Researcher: The target is a Streptococcus PTS EIIA type-2 domain-containing protein, with this sequence: MGDKFYEIYLNQNLLSRDDVYQFLAEKINKRTGLTKVNILSKFRLRESKGNIQIAEKVVFPHFIADKADNSFMILRLQKPIEEWSETISDISLIVAMTAKGDLTLAEKQTFAHFIRRLASKDFLEDLLTLNESNLRTILNEEE

The starting design is a 72-residue minibinder: MEEDKNFEPDLRIVKKGDELYPIFFEKDKEGNFYVFVIRFKGDKSYEYVFKYKTAKDVFNFDIDDYEFPDEN

The two are predicted to dock like this:
């Protein structure tokens, strides 16, 4: 278990990378001291540094910022985004992560544990297919 | 250096084989730069800390340059 915060958004009708980043920015802005412009800049900066695709159908946009909170956002699309970017296609699941700028060892371990789970094909299939009640169950399991 | 003054905390996700590794980058108030690597062996987690004098050294950190001891 950890002290991580999960938000779950299923069946979302988002049609492009920009639509996804706007959606995430709105949610993050409402719970943090970050502006939408800053949030969008952080996601775009992260992608400029390297590929965010972690598996077939799955991207993992993330950033750390002083005024951010620690959170994981599970966003499942109603229809795949066929062209996310020039190099990323057919995306159905976005796992977004934010972290505050000064993480304790315990917080780093919590993030690392979740990131380790993202390498599991079975876990990702669950994120792609389970209903919200079952998703909350597996997200709260220690494994 | 200009890179040192503009340094911000960061996270890099590295994929190696079938595993994903988070790498955390931080700066202390004394101007030292750190890379924290969290590794797993079974159910146990281990923190490895690398200390550098410049942001450039942190930027050039490559997890493949290091072997991590067995923590059995």
């Amino acid at each position: 278990m950890g002290d991580k915060f999960y938000e779950i958004y299923l069946n979302q009708n988002l049609l492009s990378r920009d639509d996804v980043y706007q959606f995430l920015a709105e949610k993050i802005n409402k719970r943090t001291g970050l502006t939408k412009v800053n949030i969008l800049s952080k996601f775009r900066l992260r992608e400029s540094k390297g590929n965010i695709q972690i598996a077939e159908k799955v991207v993992f946009p993330h950033f750390i910022a002083d005024k951010a909170d620690n959170s994981f956002m599970i966003l499942r699309l109603q229809k795949p985004i066929e062209e996310w970017s020039e190099t990323i296609s057919d995306i159905s699941l976005i796992v977004a992560m934010t972290a505050k700028g000064d993480l304790t060892l315990a917080e780093k371990q919590t993030f690392a544990h979740f990131i380790r789970r993202l390498a599991s094909k079975d876990f990702l299939e669950d994120l792609l297919t389970l209903n919200e009640s079952n998703l909350r169950t597996i997200l709260n399991e220690e494994e | 250096m200009e890179e040192d003054k503009n340094f911000e905390p960061d996270l890099r996700i590295v994929k190696k084989g079938d595993e994903l590794y988070p790498i955390f980058f931080e700066k202390d108030k004394e101007g030292n730069f750190y890379v924290f690597v969290i590794r797993f062996k079974g159910d146990k987690s281990y923190e490895y800390v690398f200390k550098y004098k410049t942001a450039k050294d942190v930027f050039n950190f490559d997890i493949d340059d290091y072997e991590f001891p067995d923590e059995n």

Where do they meet?

Modeller: The binder lays its strands across a nonpolar patch of the target that includes Phe60, Ile64, Leu103, Ala112 and Ile115. Around it lie the target's positively charged Lys42, Lys49, Lys108 and Arg116. All structures and binding effects here are computed, not measured.

Researcher: Take glutamate in place of Ser45, with leucine in place of Tyr52. Is that an improvement or a regression?

Modeller: A predicted improvement, so this design becomes the parent sequence. On the binder's fourth strand, Ser45 hydrogen-bonds to the target's Gln109. The longer glutamate keeps that bond, packs against Gln109 and reaches the target's His113 too. Position 52 makes no lasting target contact either way. Glutamate's reach is a plausible explanation, though the substitutions are not separated.

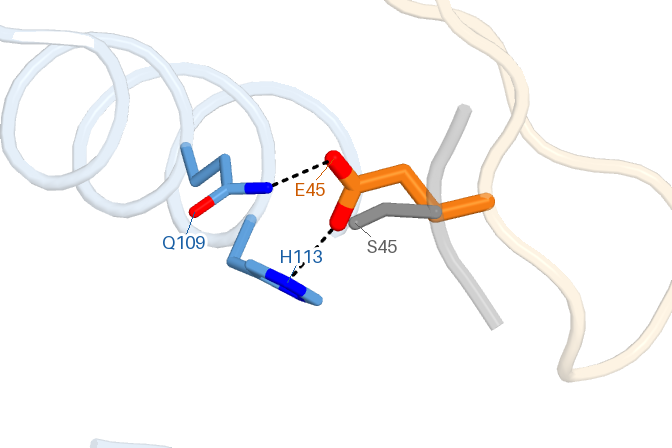
Glutamate in place of Ser45 near Gln109 and His113, with the old side chain gray, the new one orange and target residues blue. These views use one predicted model apiece and draw its polar contacts as dashes; the text counts only contacts that most of the models share.

Researcher: What do valine in place of Phe24 and aspartate in place of Glu26 do to affinity?

Modeller: They lower predicted affinity, and the parent stays. Both sit on the second strand. Phe24 rests against the target's Leu103 and Lys108, which valine only grazes. The shorter aspartate trades Glu26's salt bridge with Lys108 for a hydrogen bond to the target's Asp102 backbone. Either change could be costly.

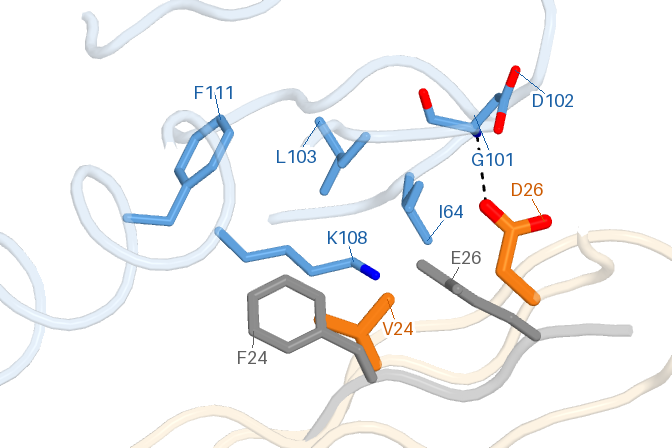
Valine in place of Phe24 and aspartate in place of Glu26, near the target's Asp102, Leu103 and Lys108.

Researcher: What is the consequence of asparagine in place of Tyr21?

Modeller: None, as predicted, so it is not kept. This second-strand tyrosine only brushes the target's Ile115, so there is probably little to lose when asparagine gives up that contact.

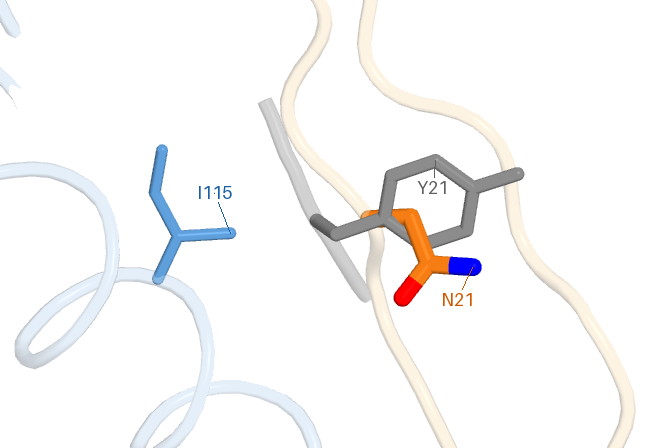
Asparagine in place of Tyr21, near the target's Ile115.

Researcher: Do lysine in place of Glu8 and threonine in place of Ile38 improve on the parent or fall behind it?

Modeller: They fall far behind in predicted binding and are dropped. Glu8, in a loop, pairs with the target's Lys42, and reversing its charge removes that salt bridge. On the third strand, Ile38 packs against the target's Lys108, Gln109 and Ala112, while the smaller, more polar threonine keeps only Ala112. Both losses may contribute.

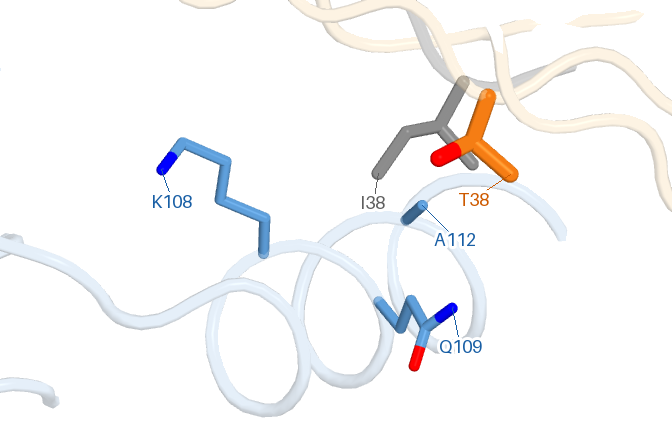
Threonine in place of Ile38, with the target's Lys108, Gln109 and Ala112.

Researcher: How does affinity respond to asparagine in place of both Asp10 and Leu20?

Modeller: Predicted affinity drops sharply, and the parent stands. In the parent, Asp10 on the first strand forms a salt bridge with the target's Lys49, and Leu20 on the second lies against its Ile54, Ile115, Leu118 and Ala119. Asparagine offers neither a charge nor a greasy surface. This design cannot be placed reliably on the target, however, so its contacts are unknown.

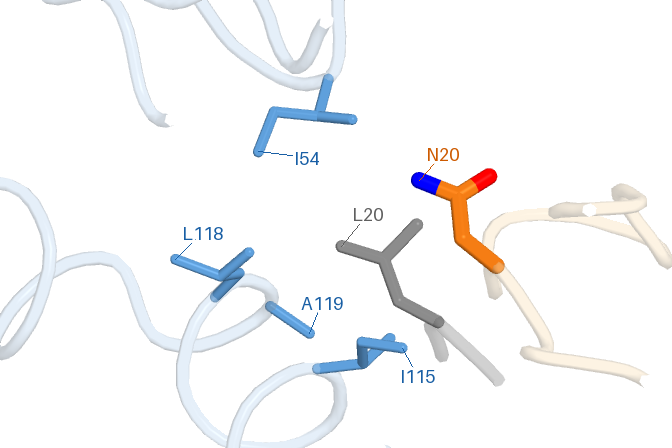
Asparagine in place of Leu20, overlaid on the parent's pose beside the target's Ile54, Ile115, Leu118 and Ala119.

Researcher: Briefly, what is the effect of tryptophan in place of Phe24?

Modeller: None to speak of in the prediction, so phenylalanine stays. The larger ring keeps the target's Leu103 and Lys108 and adds its Phe111, but contacts elsewhere slip, including the binder's Leu20 against Ile115. Gains and losses may cancel.

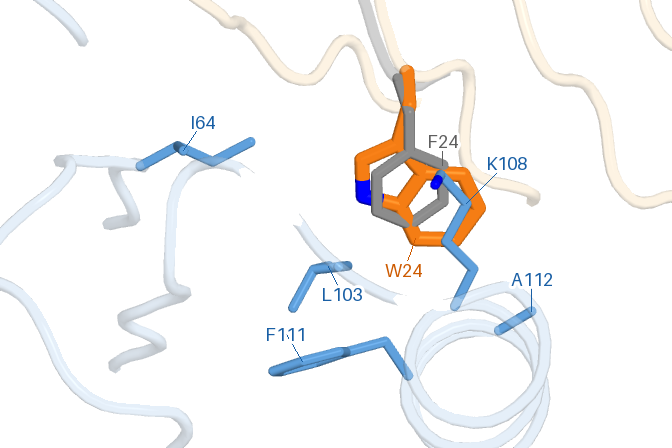
Tryptophan in place of Phe24, among the target's Leu103, Lys108 and Phe111.

Researcher: Is lysine in place of Pro9, with arginine in place of Glu45, a step forward or back?

Modeller: A predicted step back, and it is set aside. In the loop, lysine gains a hydrogen bond to the target's Gly101 backbone but loses proline's packing on Ile64. Arginine still touches the target's Gln109, without glutamate's hydrogen bonds to it and His113. The binder's Glu8 also loses its salt bridge. Added positive charge may suit this lysine-rich site poorly.

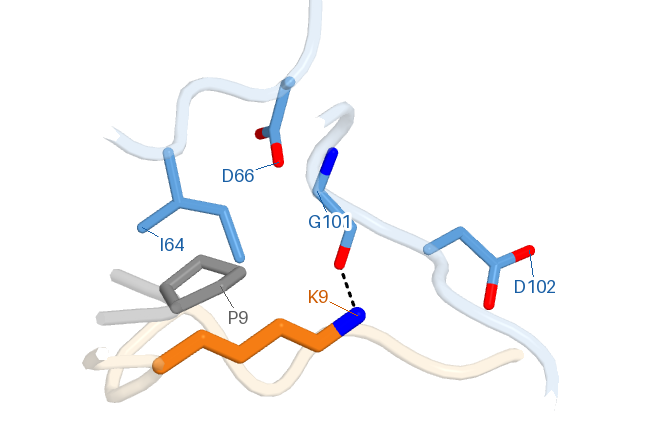
Lysine in place of Pro9, near the target's Ile64 and Gly101.

Researcher: What do tyrosine in place of Asp10 and glutamate in place of Asp18 do to affinity?

Modeller: Nothing meaningful; predicted affinity holds steady, and the parent is retained. Tyrosine gives up the salt bridge to the target's Lys49 and just skims Ile64. Loop position 18 grazes the target's Ala119 either way. The bridge thus looks dispensable, which casts suspicion on losing Leu20 in the double-asparagine design.

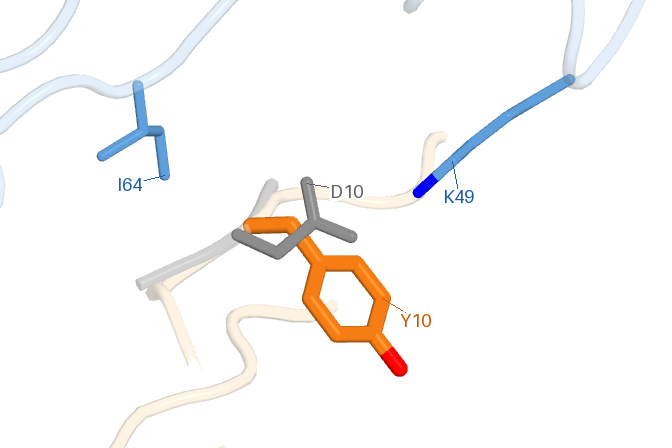
Tyrosine in place of Asp10, with the target's Lys49 and Ile64.

Researcher: What follows from isoleucine in place of Leu11 and tyrosine in place of Asp18?

Modeller: Nothing, by prediction, and neither is kept. On the first strand, isoleucine preserves leucine's packing against the target's Ile64 and Met97, though not His62. Similar nonpolar bulk seems sufficient. Tyr18 remains at the fringe, scarcely meeting the target's Ala119.

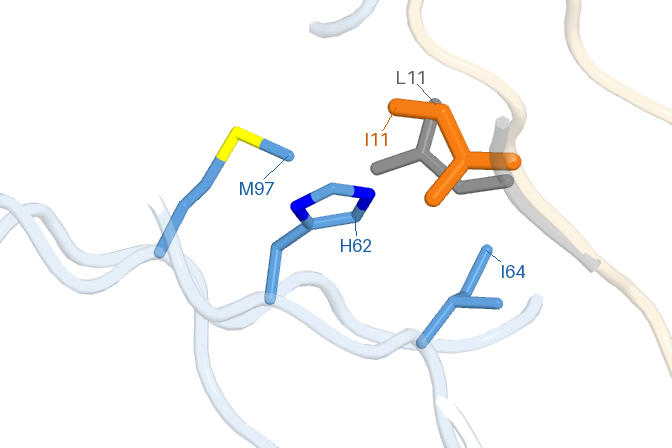
Isoleucine in place of Leu11, beside the target's His62, Ile64 and Met97.

Researcher: Is valine in place of Phe24, on its own, an improvement or a regression?

Modeller: A predicted regression, so Phe24 remains. Valine touches the target's Lys108 but no longer packs on Leu103. This substitution is therefore harmful even with Glu26 intact. Since tryptophan is tolerated, the position appears to need a large side chain spanning both residues.

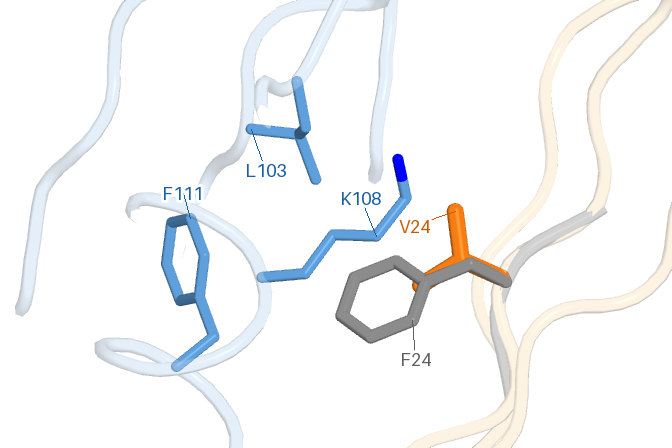
Valine in place of Phe24, with the target's Leu103, Lys108 and Phe111.

Researcher: What does leucine in place of Ile38 do to affinity?

Modeller: Predicted affinity holds steady, and isoleucine stays. Leucine covers the same Lys108, Gln109 and Ala112 on the target, suggesting that size and nonpolar character matter more here than branching.

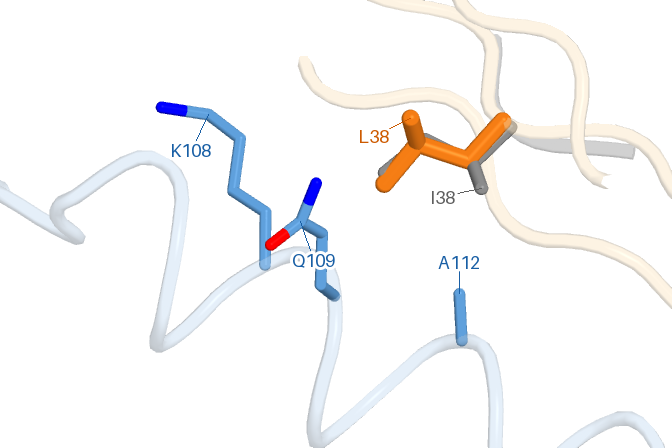
Leucine in place of Ile38, against the target's Lys108, Gln109 and Ala112.

Researcher: What is the consequence of tyrosine in place of Pro22?

Modeller: Decline, in the prediction, so it is not adopted. On the second strand, Pro22 sits against the target's Ala112 and Ile115. Tyrosine also reaches Phe111, but the binder shifts. Its Phe36 and Ile38 leave the target's Lys108, and its Arg12 approaches the like-charged Lys49. Despite new backbone hydrogen bonds from the binder's Ile13, the ring seems too bulky for this spot.

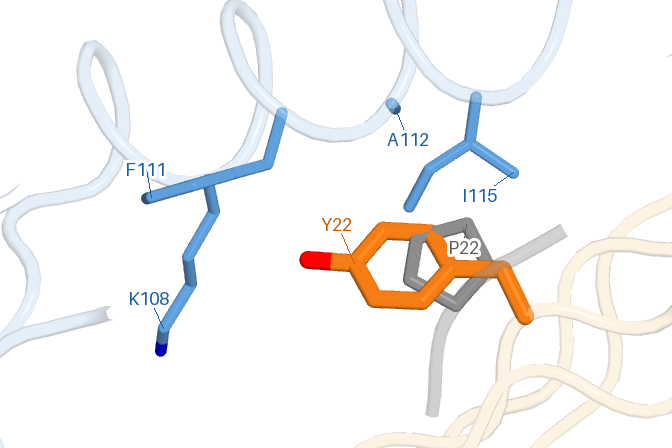
Tyrosine in place of Pro22, with the target's Phe111, Ala112 and Ile115.

Researcher: And valine in place of Pro22: improvement or regression?

Modeller: A predicted improvement, and this design is the new parent sequence. Valine packs on the same Ala112 and Ile115. Elsewhere, the binder's Leu20 settles against the target's Arg116 and Glu45 against His113, while some first-strand contacts fade. The contacts alone do not explain the gain. Valine may help because it stays compact and suits a strand better than proline does.

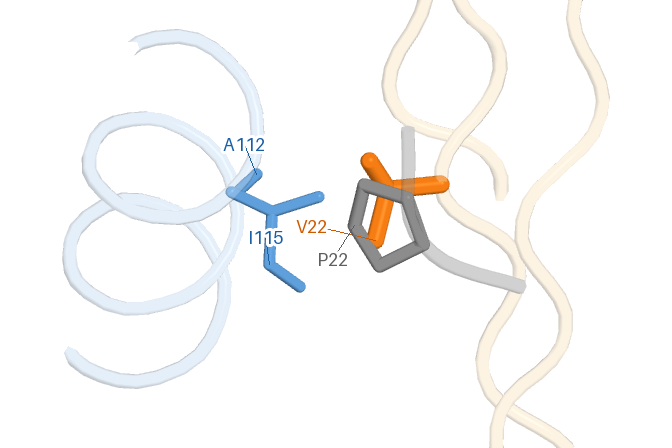
Valine in place of Pro22, against the target's Ala112 and Ile115.

Researcher: How does leucine in place of Phe59 affect affinity?

Modeller: No meaningful change is predicted, and the parent stands. The position lies in a binder helix, where neither side chain keeps contact with the target.

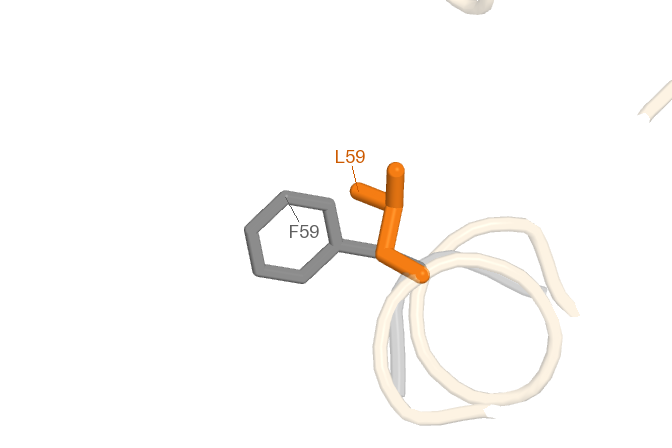
Leucine in place of Phe59, with no target residue close enough to show.

Researcher: What comes of lysine in place of Leu20?

Modeller: A predicted decline, so leucine is retained. Leu20 now packs against the target's Arg116, whereas lysine merely brushes Ile115 and Ala119. A positive charge is probably unwelcome between an arginine and nonpolar side chains.

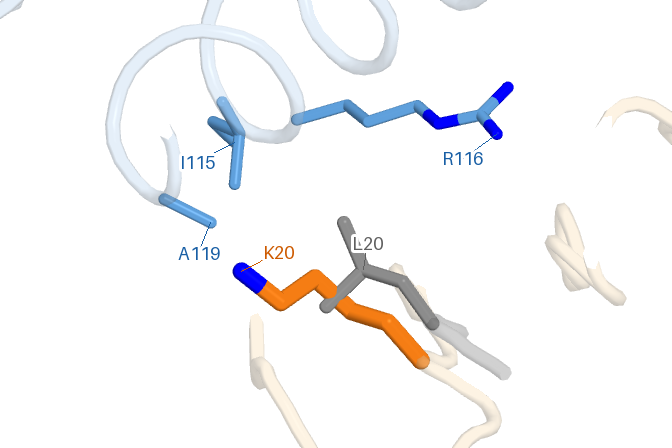
Lysine in place of Leu20, near the target's Ile115, Arg116 and Ala119.

Researcher: Is lysine in place of both Arg12 and Pro69 an improvement or a regression?

Modeller: Neither; predicted binding is on par, and the parent is unchanged. Position 12 on the first strand and position 69 in a loop make no sustained target contact before or after, which fits that result.

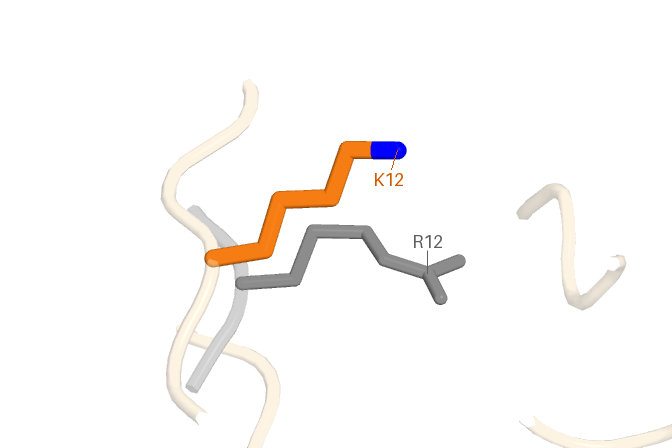
Lysine in place of Arg12, with no target residue near enough to show.

Researcher: Which design is best overall?

Modeller: The one carrying Glu45, Leu52 and Val22. It is predicted to bind far better than the start, with a confidently modelled interface. Its sequence is: MEEDKNFEPDLRIVKKGDELYVIFFEKDKEGNFYVFVIRFKGDKEYEYVFKLKTAKDVFNFDIDDYEFPDEN

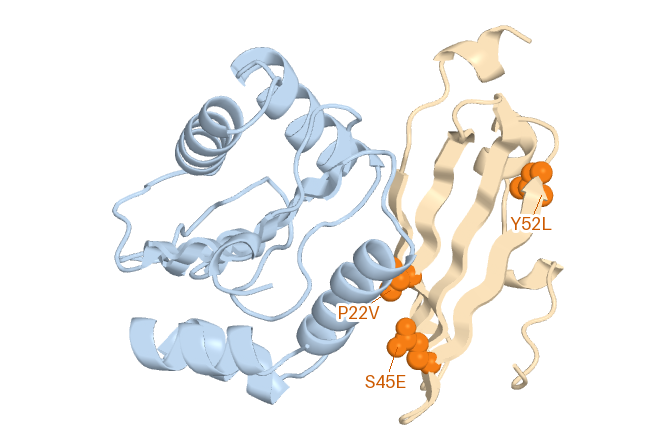
The final complex, with the target pale blue, the binder pale orange and the side chains that differ from the start as orange spheres.

Researcher: What does this target want from a binder?

Modeller: The predictions favor a nonpolar strand face against the target's helix from Lys108 to Arg116. On the binder, that means leucine at 20, compact valine at 22, a large aromatic at 24, and isoleucine or leucine at 38. Ile13, Phe36 and Phe40 also pack at the interface, though they are untested.

Around that core, they favor glutamates: at 8 for the target's Lys42, at 26 for Lys108 and at 45 for His113, although each is changed only alongside another substitution. Binder positions 10, 18 and 21 look tolerant. The predictions argue against bulk at 22, a small side chain at 24, lysine at 20 and, less certainly, polar residues at 20 or 38 and positive charge at 8, 9 or 45.